The binder covered a patch where helices meet loops on a peptidase M48 domain-containing protein from Acinetobacter. This surface is hydrophobic in the middle, with histidines on one side and glutamates nearby. Every structure and every effect on binding described here came from computation, and none was measured.

Target sequence: MKYKKLLVGMVIATTLTGCTTVADLMGADSATLNLSAAQSYNQMLTEAKQKQILDMTSATYKKVNRVFLKMKPYADQLNQTGQKFDWQVAVIKSNEINAYVAPGGKVVFYTGIVDTLKLTDDEVAAIMGHEMVHALEEHSKNKVGAQGKHLLIWQ

Starting design, a 69-residue minibinder: MTEEEKEMLELLEKMVEAFLPTEELTEEEKKEMRKLLEKIVEGGISGDLADVLVAILMRRFLKKIEERQ

Here is the predicted structure of the unmutated complex.
């Protein structure tokens, strides 16, 4: 069963012919994705500052940052990707209940996930660890392949 | 709350009842838990982040039960 799904995935990747091949999808390496994500993250920070939604001062920011700093050395210890991560966290003023991580350890928390649910430090740590694991398992690298599959399924 | 959101809330409540001894919660704690689950559903979160948030809530209320031991 799992080998059958793997083979279908490889066939779908080769039939997404345009500008892609199996070699192209396999050539999307960690260093390229991490660099692209860092550039997009820096642009997001600049835009958030311009819109005055970057939170660097609130109790919620201090809670997230405190947890991040405690967990960062453990995330570094677990890193088996072959790429050094420059772990960063940003807190965005928003009622949205959300958090995410981009490749290379670029973490974002929206204030709404902490404030709406009144999360404690330990509860923030659970979310932080979840996002850090996503980055360390390189889920965005797998997502590039999954987007090709998604296009074929929906087209 | 939409009908789809009500159905999701019911599924989350059944999941919580399967893993958490909700009969040991006070009526106020049950009301608090339901309100928090409603916020998760109304927030439109899906996928594994929603699962993490529900697990956080179950642990929060489990700790309250254990503290009364």
């Amino acid at each position: 069963m799992k080998y059958k799904k793997l083979l279908v995935g490889m066939v779908i990747a080769t039939t997404l012919t345009g500008c892609t091949t199996v070699a192209d999808l396999m050539g999307a390496d960690s260093a390229t994705l991490n660099l692209s994500a860092a550039q997009s993250y820096n642009q997001m920070l600049t835009e958030a500052k311009q819109k005055q939604i970057l939170d660097m001062t609130s109790a919620t920011y201090k809670k997230v940052n405190r947890v991040f700093l405690k967990m960062k050395p453990y995330a570094d210890q677990l890193n088996q990707t072959g790429q050094k991560f420059d772990w960063q966290v940003a807190v965005i003023k928003s009622n949205e209940i959300n958090a995410y991580v981009a490749p290379g350890g670029k973490v974002v928390f929206y204030t709404g996930i902490v404030d709406t649910l009144k999360l404690t430090d330990d509860e923030v740590a659970a979310i932080m660890g979840h996002e850090m694991v996503h980055a360390l398992e390189e889920h965005s690298k797998n997502k590039v392949g999954a987007q090709g599959k998604h296009l074929l399924i929906w087209q | 709350m939409t009908e789809e959101e009500k159905e999701m809330l019911e599924l989350l409540e059944k999941m919580v009842e399967a893993f958490l001894p909700t009969e040991e919660l006070t009526e106020e704690e049950k009301k608090e838990m339901r309100k928090l689950l409603e916020k998760i559903v109304e927030g439109g979160i899906s996928g594994d982040l929603a699962d993490v948030l529900v697990a956080i809530l179950m642990r929060r209320f489990l700790k309250k039960i254990e503290e009364r031991q």

The binder's third helix made most of the initial contacts, running from the target's H130 and H134, across I113, L117 and I127, to E123. Its second helix rested on the target's T116 and L117, and the connecting loop touched I97. Each mutant was made from the best design so far and compared with it, and all mutations were in the binder.

## Mutant 1: I45P

I45, in the binder's loop between helices 2 and 3, packed against the target's I97. With proline there, predicted affinity rose, and this became the best design so far. P45 still lay against I97, so the contacts alone did not explain the gain. Proline restricts the backbone, and it may have held the loop in a shape that suited the target.

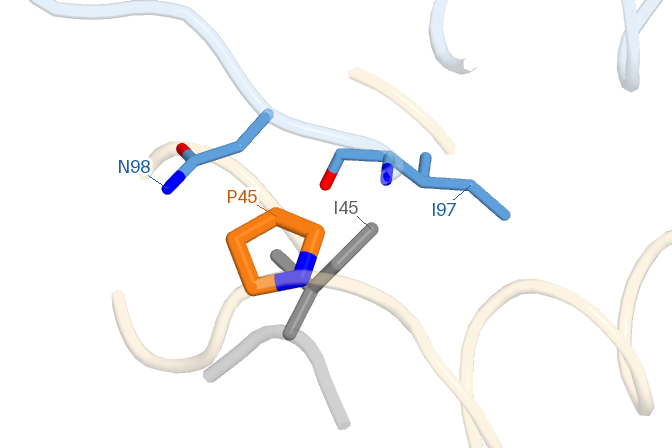
I45P beside the target's I97 and N98, with the old side chain in gray, the new one in orange and target residues in blue. These views use one predicted model apiece and draw its polar contacts as dashes; the description keeps to bonds found in a majority of the models.

## Mutant 2: E24G, I56V, K63R

Of these binder residues, only I56 on helix 3 had steady contacts, with the target's E123, A126 and I127. The mutant ranked about level and was not kept. The shorter V56 retained only E123, while the binder's V52 picked up I127, perhaps making up the difference. R63 just grazed the target's D122, and G24 stayed off the interface.

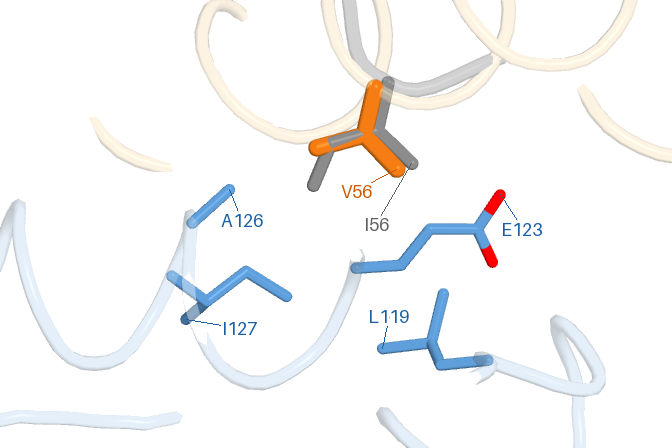
I56V with the target's L119, E123, A126 and I127.

## Mutant 3: P45R

The loop proline, which sat against the target's I97, was exchanged for arginine. This was predicted to weaken binding, and proline stayed. R45 actually made more contacts, packing on the target's I97 and N98 and hydrogen-bonding to N98 and the I97 backbone. However, the binder's L49 lost its contact with the target's A99. The new bonds probably did not repay that loss and a more flexible loop.

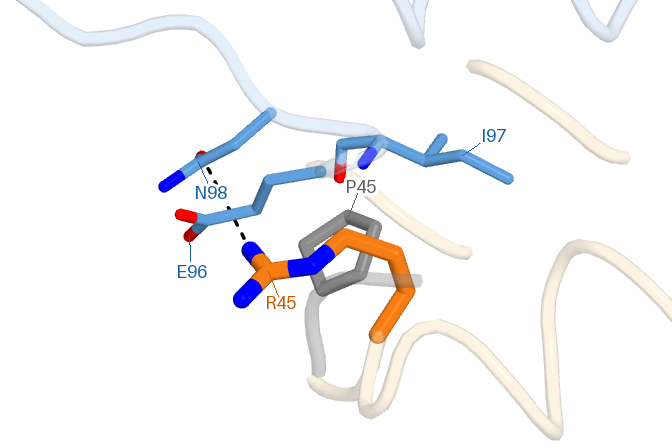
P45R with the target's E96, I97 and N98.

## Mutant 4: D48N

D48, near the start of binder helix 3, lay against the target's H130 and hydrogen-bonded to H134. The asparagine mutant underperformed in silico and was dropped. N48 lost the hydrogen bond and only brushed H130. Since the two side chains are nearly the same size, the histidines appeared to favor the carboxylate, a stronger hydrogen-bond acceptor than the amide.

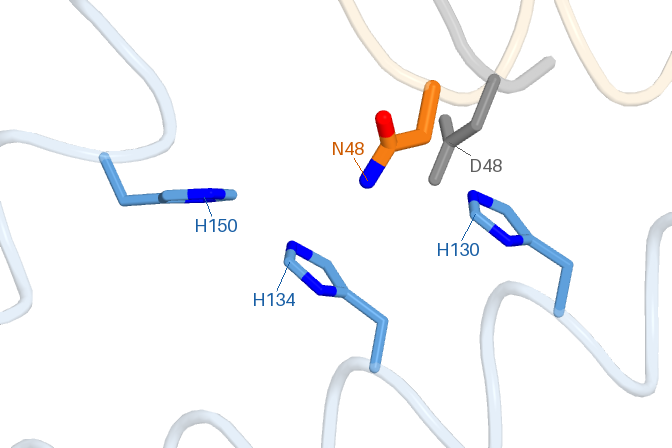
D48N with the target's H130, H134 and H150.

## Mutant 5: L36A

L36 on binder helix 2 packed against the target's L117. Trimming it to alanine lowered the predicted affinity, so leucine was retained. A36 hardly reached L117, and the binder shifted on the target. The contact between the two leucines likely helped to seat helix 2.

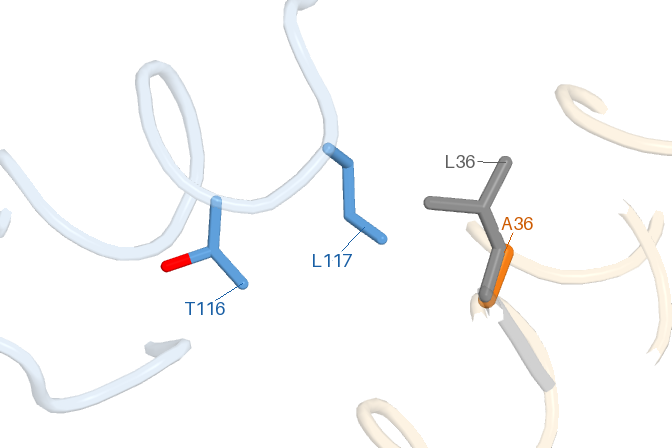
L36A with the target's T116 and L117.

## Mutant 6: L49Y, L53I, R59S

All three mutations fell on binder helix 3. L49 had packed on the target's N98 and A99, and L53 on I113, L117 and I127, while R59 had no lasting contact. The mutant ranked far lower and was discarded. It could not be placed on the target with confidence, leaving no new contacts to interpret. A bulky tyrosine or a β-branched isoleucine may have fitted poorly in the hydrophobic center, but no single mutation could be blamed.

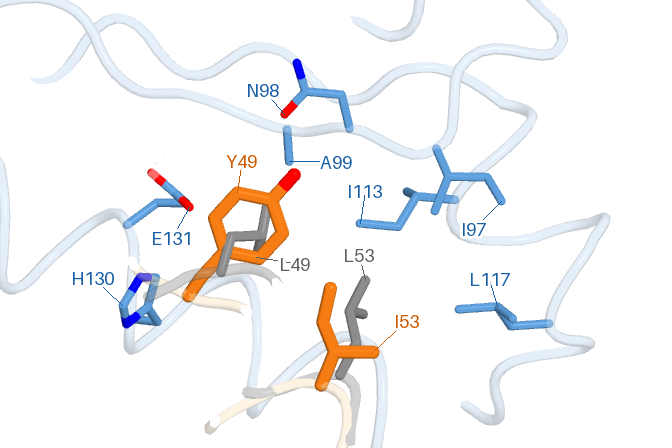
L49Y and L53I, overlaid on the earlier design's pose, with the target's I97, N98, A99, I113, L117, H130 and E131.

## Mutant 7: G43S, G47E, V52F

G43, at the end of binder helix 2, had only skimmed the target's I97. On helix 3, G47 had no steady partner and V52 packed on the target's H130. The mutant was predicted to bind more tightly and became the best design so far.

S43 now packed on I97 and hydrogen-bonded to its backbone, while F52 spread across the target's A126, I127 and H130. E47 made no steady contact. The binder's P45 eased away from I97, and its D48 stopped packing on H130 and came near the like-charged E131 of the target. The aromatic ring's wider coverage and the serine's hydrogen bond were both plausible sources of the gain, but neither was tested alone.

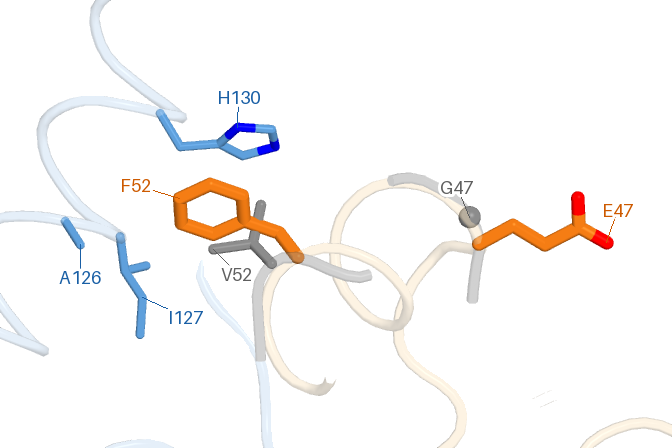
V52F and G47E with the target's A126, I127 and H130.

## Mutant 8: E17R, K39A, I56V, R59E

The binder's K39, on helix 2, had packed on the target's T116, and I56 on E123 and I127. E17 on helix 1 and R59 on helix 3 had no regular partners in the target. Together the mutations outperformed the best design so far in silico, and all four were carried forward. A39 touched the target's I97 and T116 only lightly, V56 kept just E123, and R17 and E59 stayed clear. These thinner contacts did not account for the improvement, and I56V had already appeared in a mutant that ranked level.

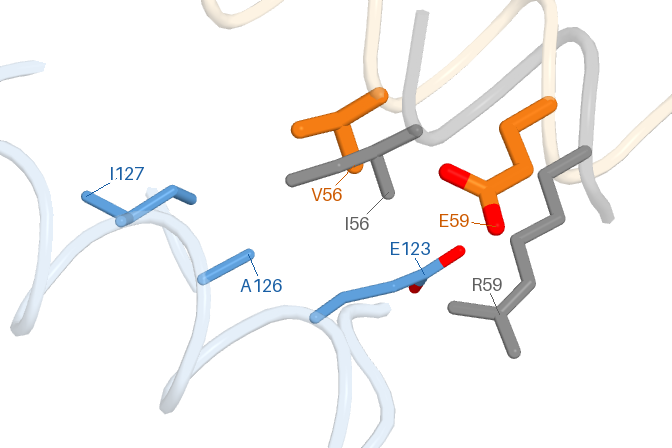
I56V and R59E with the target's E123, A126 and I127.

## Mutant 9: L11R

L11, on binder helix 1, had no steady contact with the target. Arginine there ranked higher, making this the best design so far. R11 did not engage the target either, so the contacts offered no explanation. An indirect effect on the binder's fold or overall charge was possible.

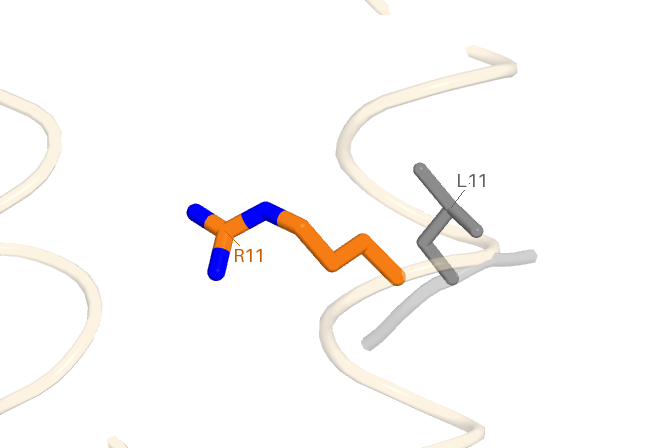
L11R, with no target residue close enough to be drawn.

## Mutant 10: A39L, D48E, R60G

The binder's A39 lightly touched the target's I97 and T116, and D48 by now hydrogen-bonded to both H130 and H134. R60, on helix 3, formed a salt bridge with the target's E123 and hydrogen bonds to the backbone of L117 and K118. Predicted affinity fell steeply, and the mutant was set aside. No reliable pose emerged. Glycine could supply none of the arginine's side-chain bonds, and the longer glutamate may have overshot the histidines, though the effects could not be separated.

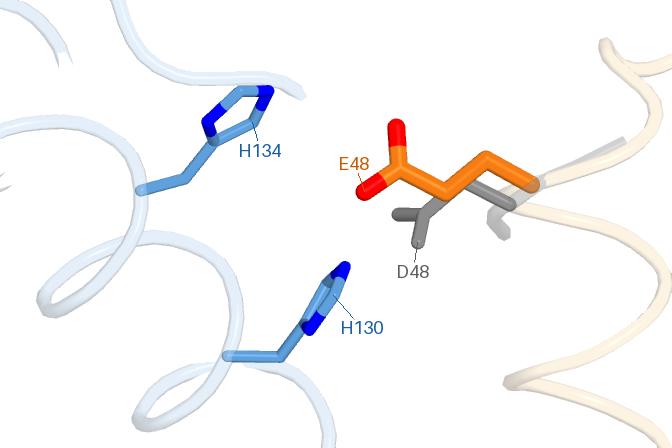
D48E with the target's H130 and H134.

## Mutant 11: P45V

At this stage the binder's P45 only grazed the target's I97 and N98. Valine ranked lower and was not adopted. It grazed the same residues, so the contacts did not distinguish the two. Proline had now outranked isoleucine, arginine and valine, which suggested that its value lay in shaping the loop.

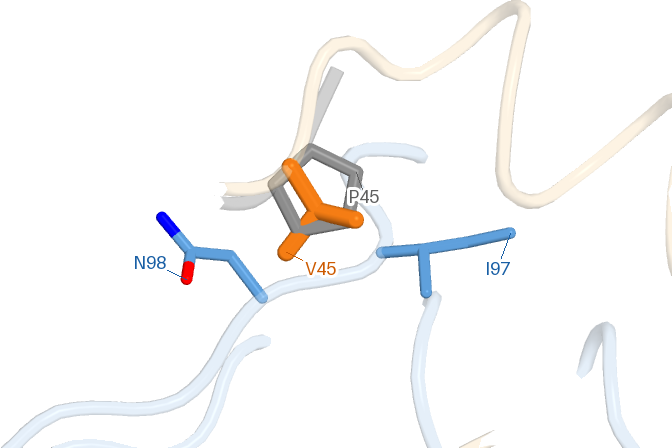
P45V with the target's I97 and N98.

## Mutant 12: V56A

V56 on binder helix 3 packed against the target's E123. The alanine mutant was predicted to bind more weakly, so valine remained. A56 scarcely touched E123. Isoleucine and valine had both served here, and a lone methyl group was probably too small to cover this part of the target helix.

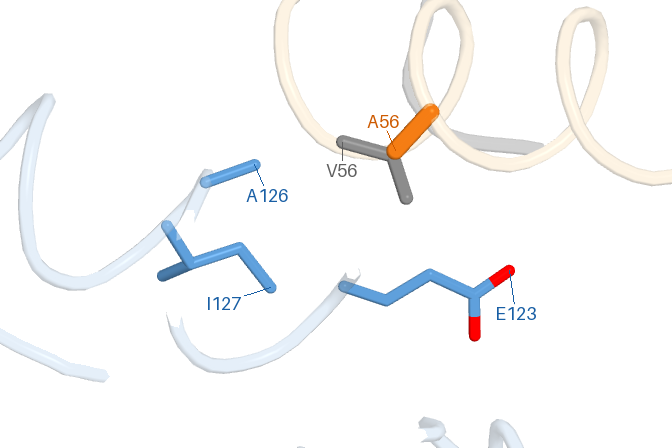
V56A with the target's E123, A126 and I127.

## Mutant 13: S43L, P45V, D48T, V56F

The binder's S43 had packed on the target's I97 and bonded to its backbone, with P45 brushing I97 and N98. D48 had bonded to the target's H130 and H134, and V56 had rested on E123. This combination underperformed badly in silico and went no further. Its pose was too uncertain to read. P45V had already ranked lower alone, and losing the serine hydroxyl and aspartate carboxylate, or crowding position 56 with a ring, may have added to the cost.

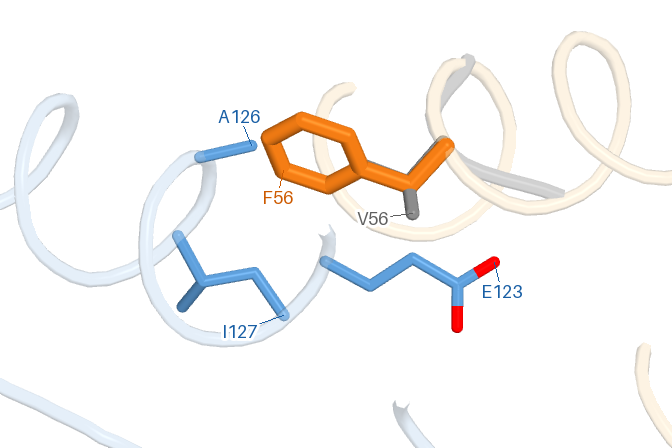
V56F, overlaid on the earlier design's pose, with the target's E123, A126 and I127.

## Mutant 14: L36K

The binder's L36, still packed on the target's L117, was replaced by lysine. The mutation was predicted to weaken binding greatly and was rejected. K36 still packed on L117, and the binder's D48 moved away from the target's like-charged E131, so the contacts gave little sign of trouble. The likely cost was placing a charge against a hydrophobic surface. Together with L36A, this suggested that the position needed both bulk and nonpolar character.

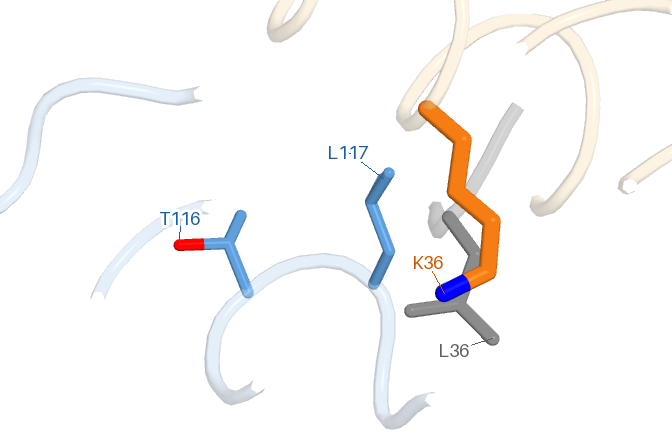
L36K with the target's T116 and L117.

## Mutant 15: R60F

The binder's R60 paired with the target's E123 and donated hydrogen bonds to the backbone of L117 and K118. With phenylalanine as the only change, the design ranked far lower, and arginine was kept. No trustworthy pose was found. An aromatic ring offers neither positive charge nor hydrogen-bond donors, so this polar network was probably a main anchor.

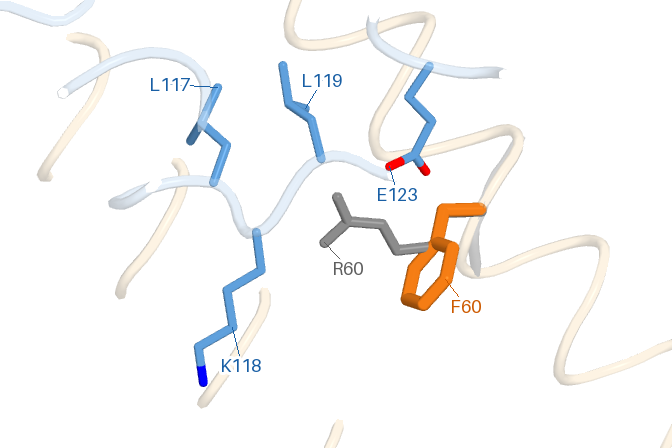
R60F, overlaid on the earlier design's pose, with the target's L117, K118, L119 and E123.

## Mutant 16: P45Q, D48S, R60K

These mutations replaced the binder's loop proline beside the target's I97 and N98, the aspartate bonded to H130 and H134, and the arginine bonded to E123, L117 and K118. Predicted affinity dropped sharply, and the best design so far stood. The binding mode was again uncertain. Lysine keeps the charge but lacks arginine's broad array of donors, which may have mattered. Positions 45 and 48 had each proved sensitive alone, however, so lysine could not be judged separately.

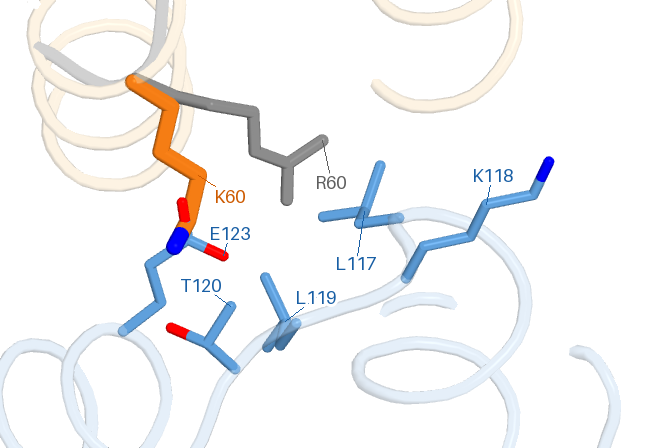
R60K, overlaid on the earlier design's pose, with the target's L117, K118, L119, T120 and E123.

## The final design

Mutant 9 was the best overall, ranking far higher than the start, with a confidently predicted interface. It carried L11R, E17R, K39A, G43S, I45P, G47E, V52F, I56V and R59E.

Final sequence: MTEEEKEMLERLEKMVRAFLPTEELTEEEKKEMRKLLEAIVESGPSEDLADFLVAVLMERFLKKIEERQ

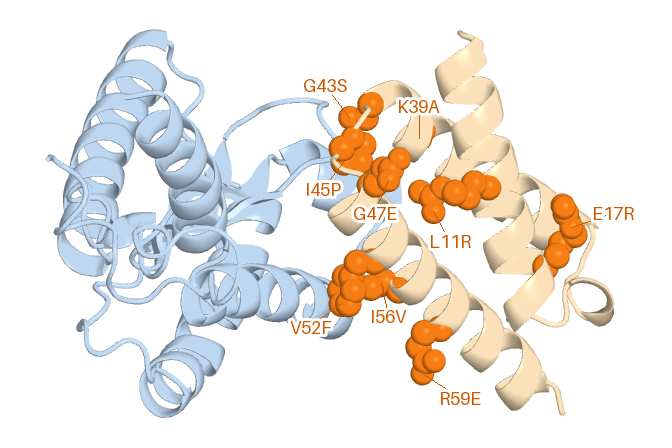
The whole final complex, with the target in pale blue, the binder in pale orange and side chains that differ from the start as orange spheres.

## What this target wants

The predictions favored a hydrophobic center with a polar anchor at each end of the binder's third helix. One anchor was R60, reaching the target's E123 and the backbone of L117 and K118. The other was D48, whose carboxylate engaged H130 and H134 and was preferred to an amide.

Between them, the binder's L49 covered the target's N98 and A99, F52 covered A126, I127 and H130, and L53 covered I113, L117 and I127, although none of these positions was varied alone. Position 56 suited a medium-sized aliphatic residue against E123. On helix 2, L36 and I40 packed on the target's L117, and S43 bonded to the I97 backbone. Proline was the preferred residue at loop position 45.

The predictions argued against shrinking the binder's positions 36 or 56 to alanine, putting lysine against the target's L117, replacing the loop proline, or giving up either polar anchor.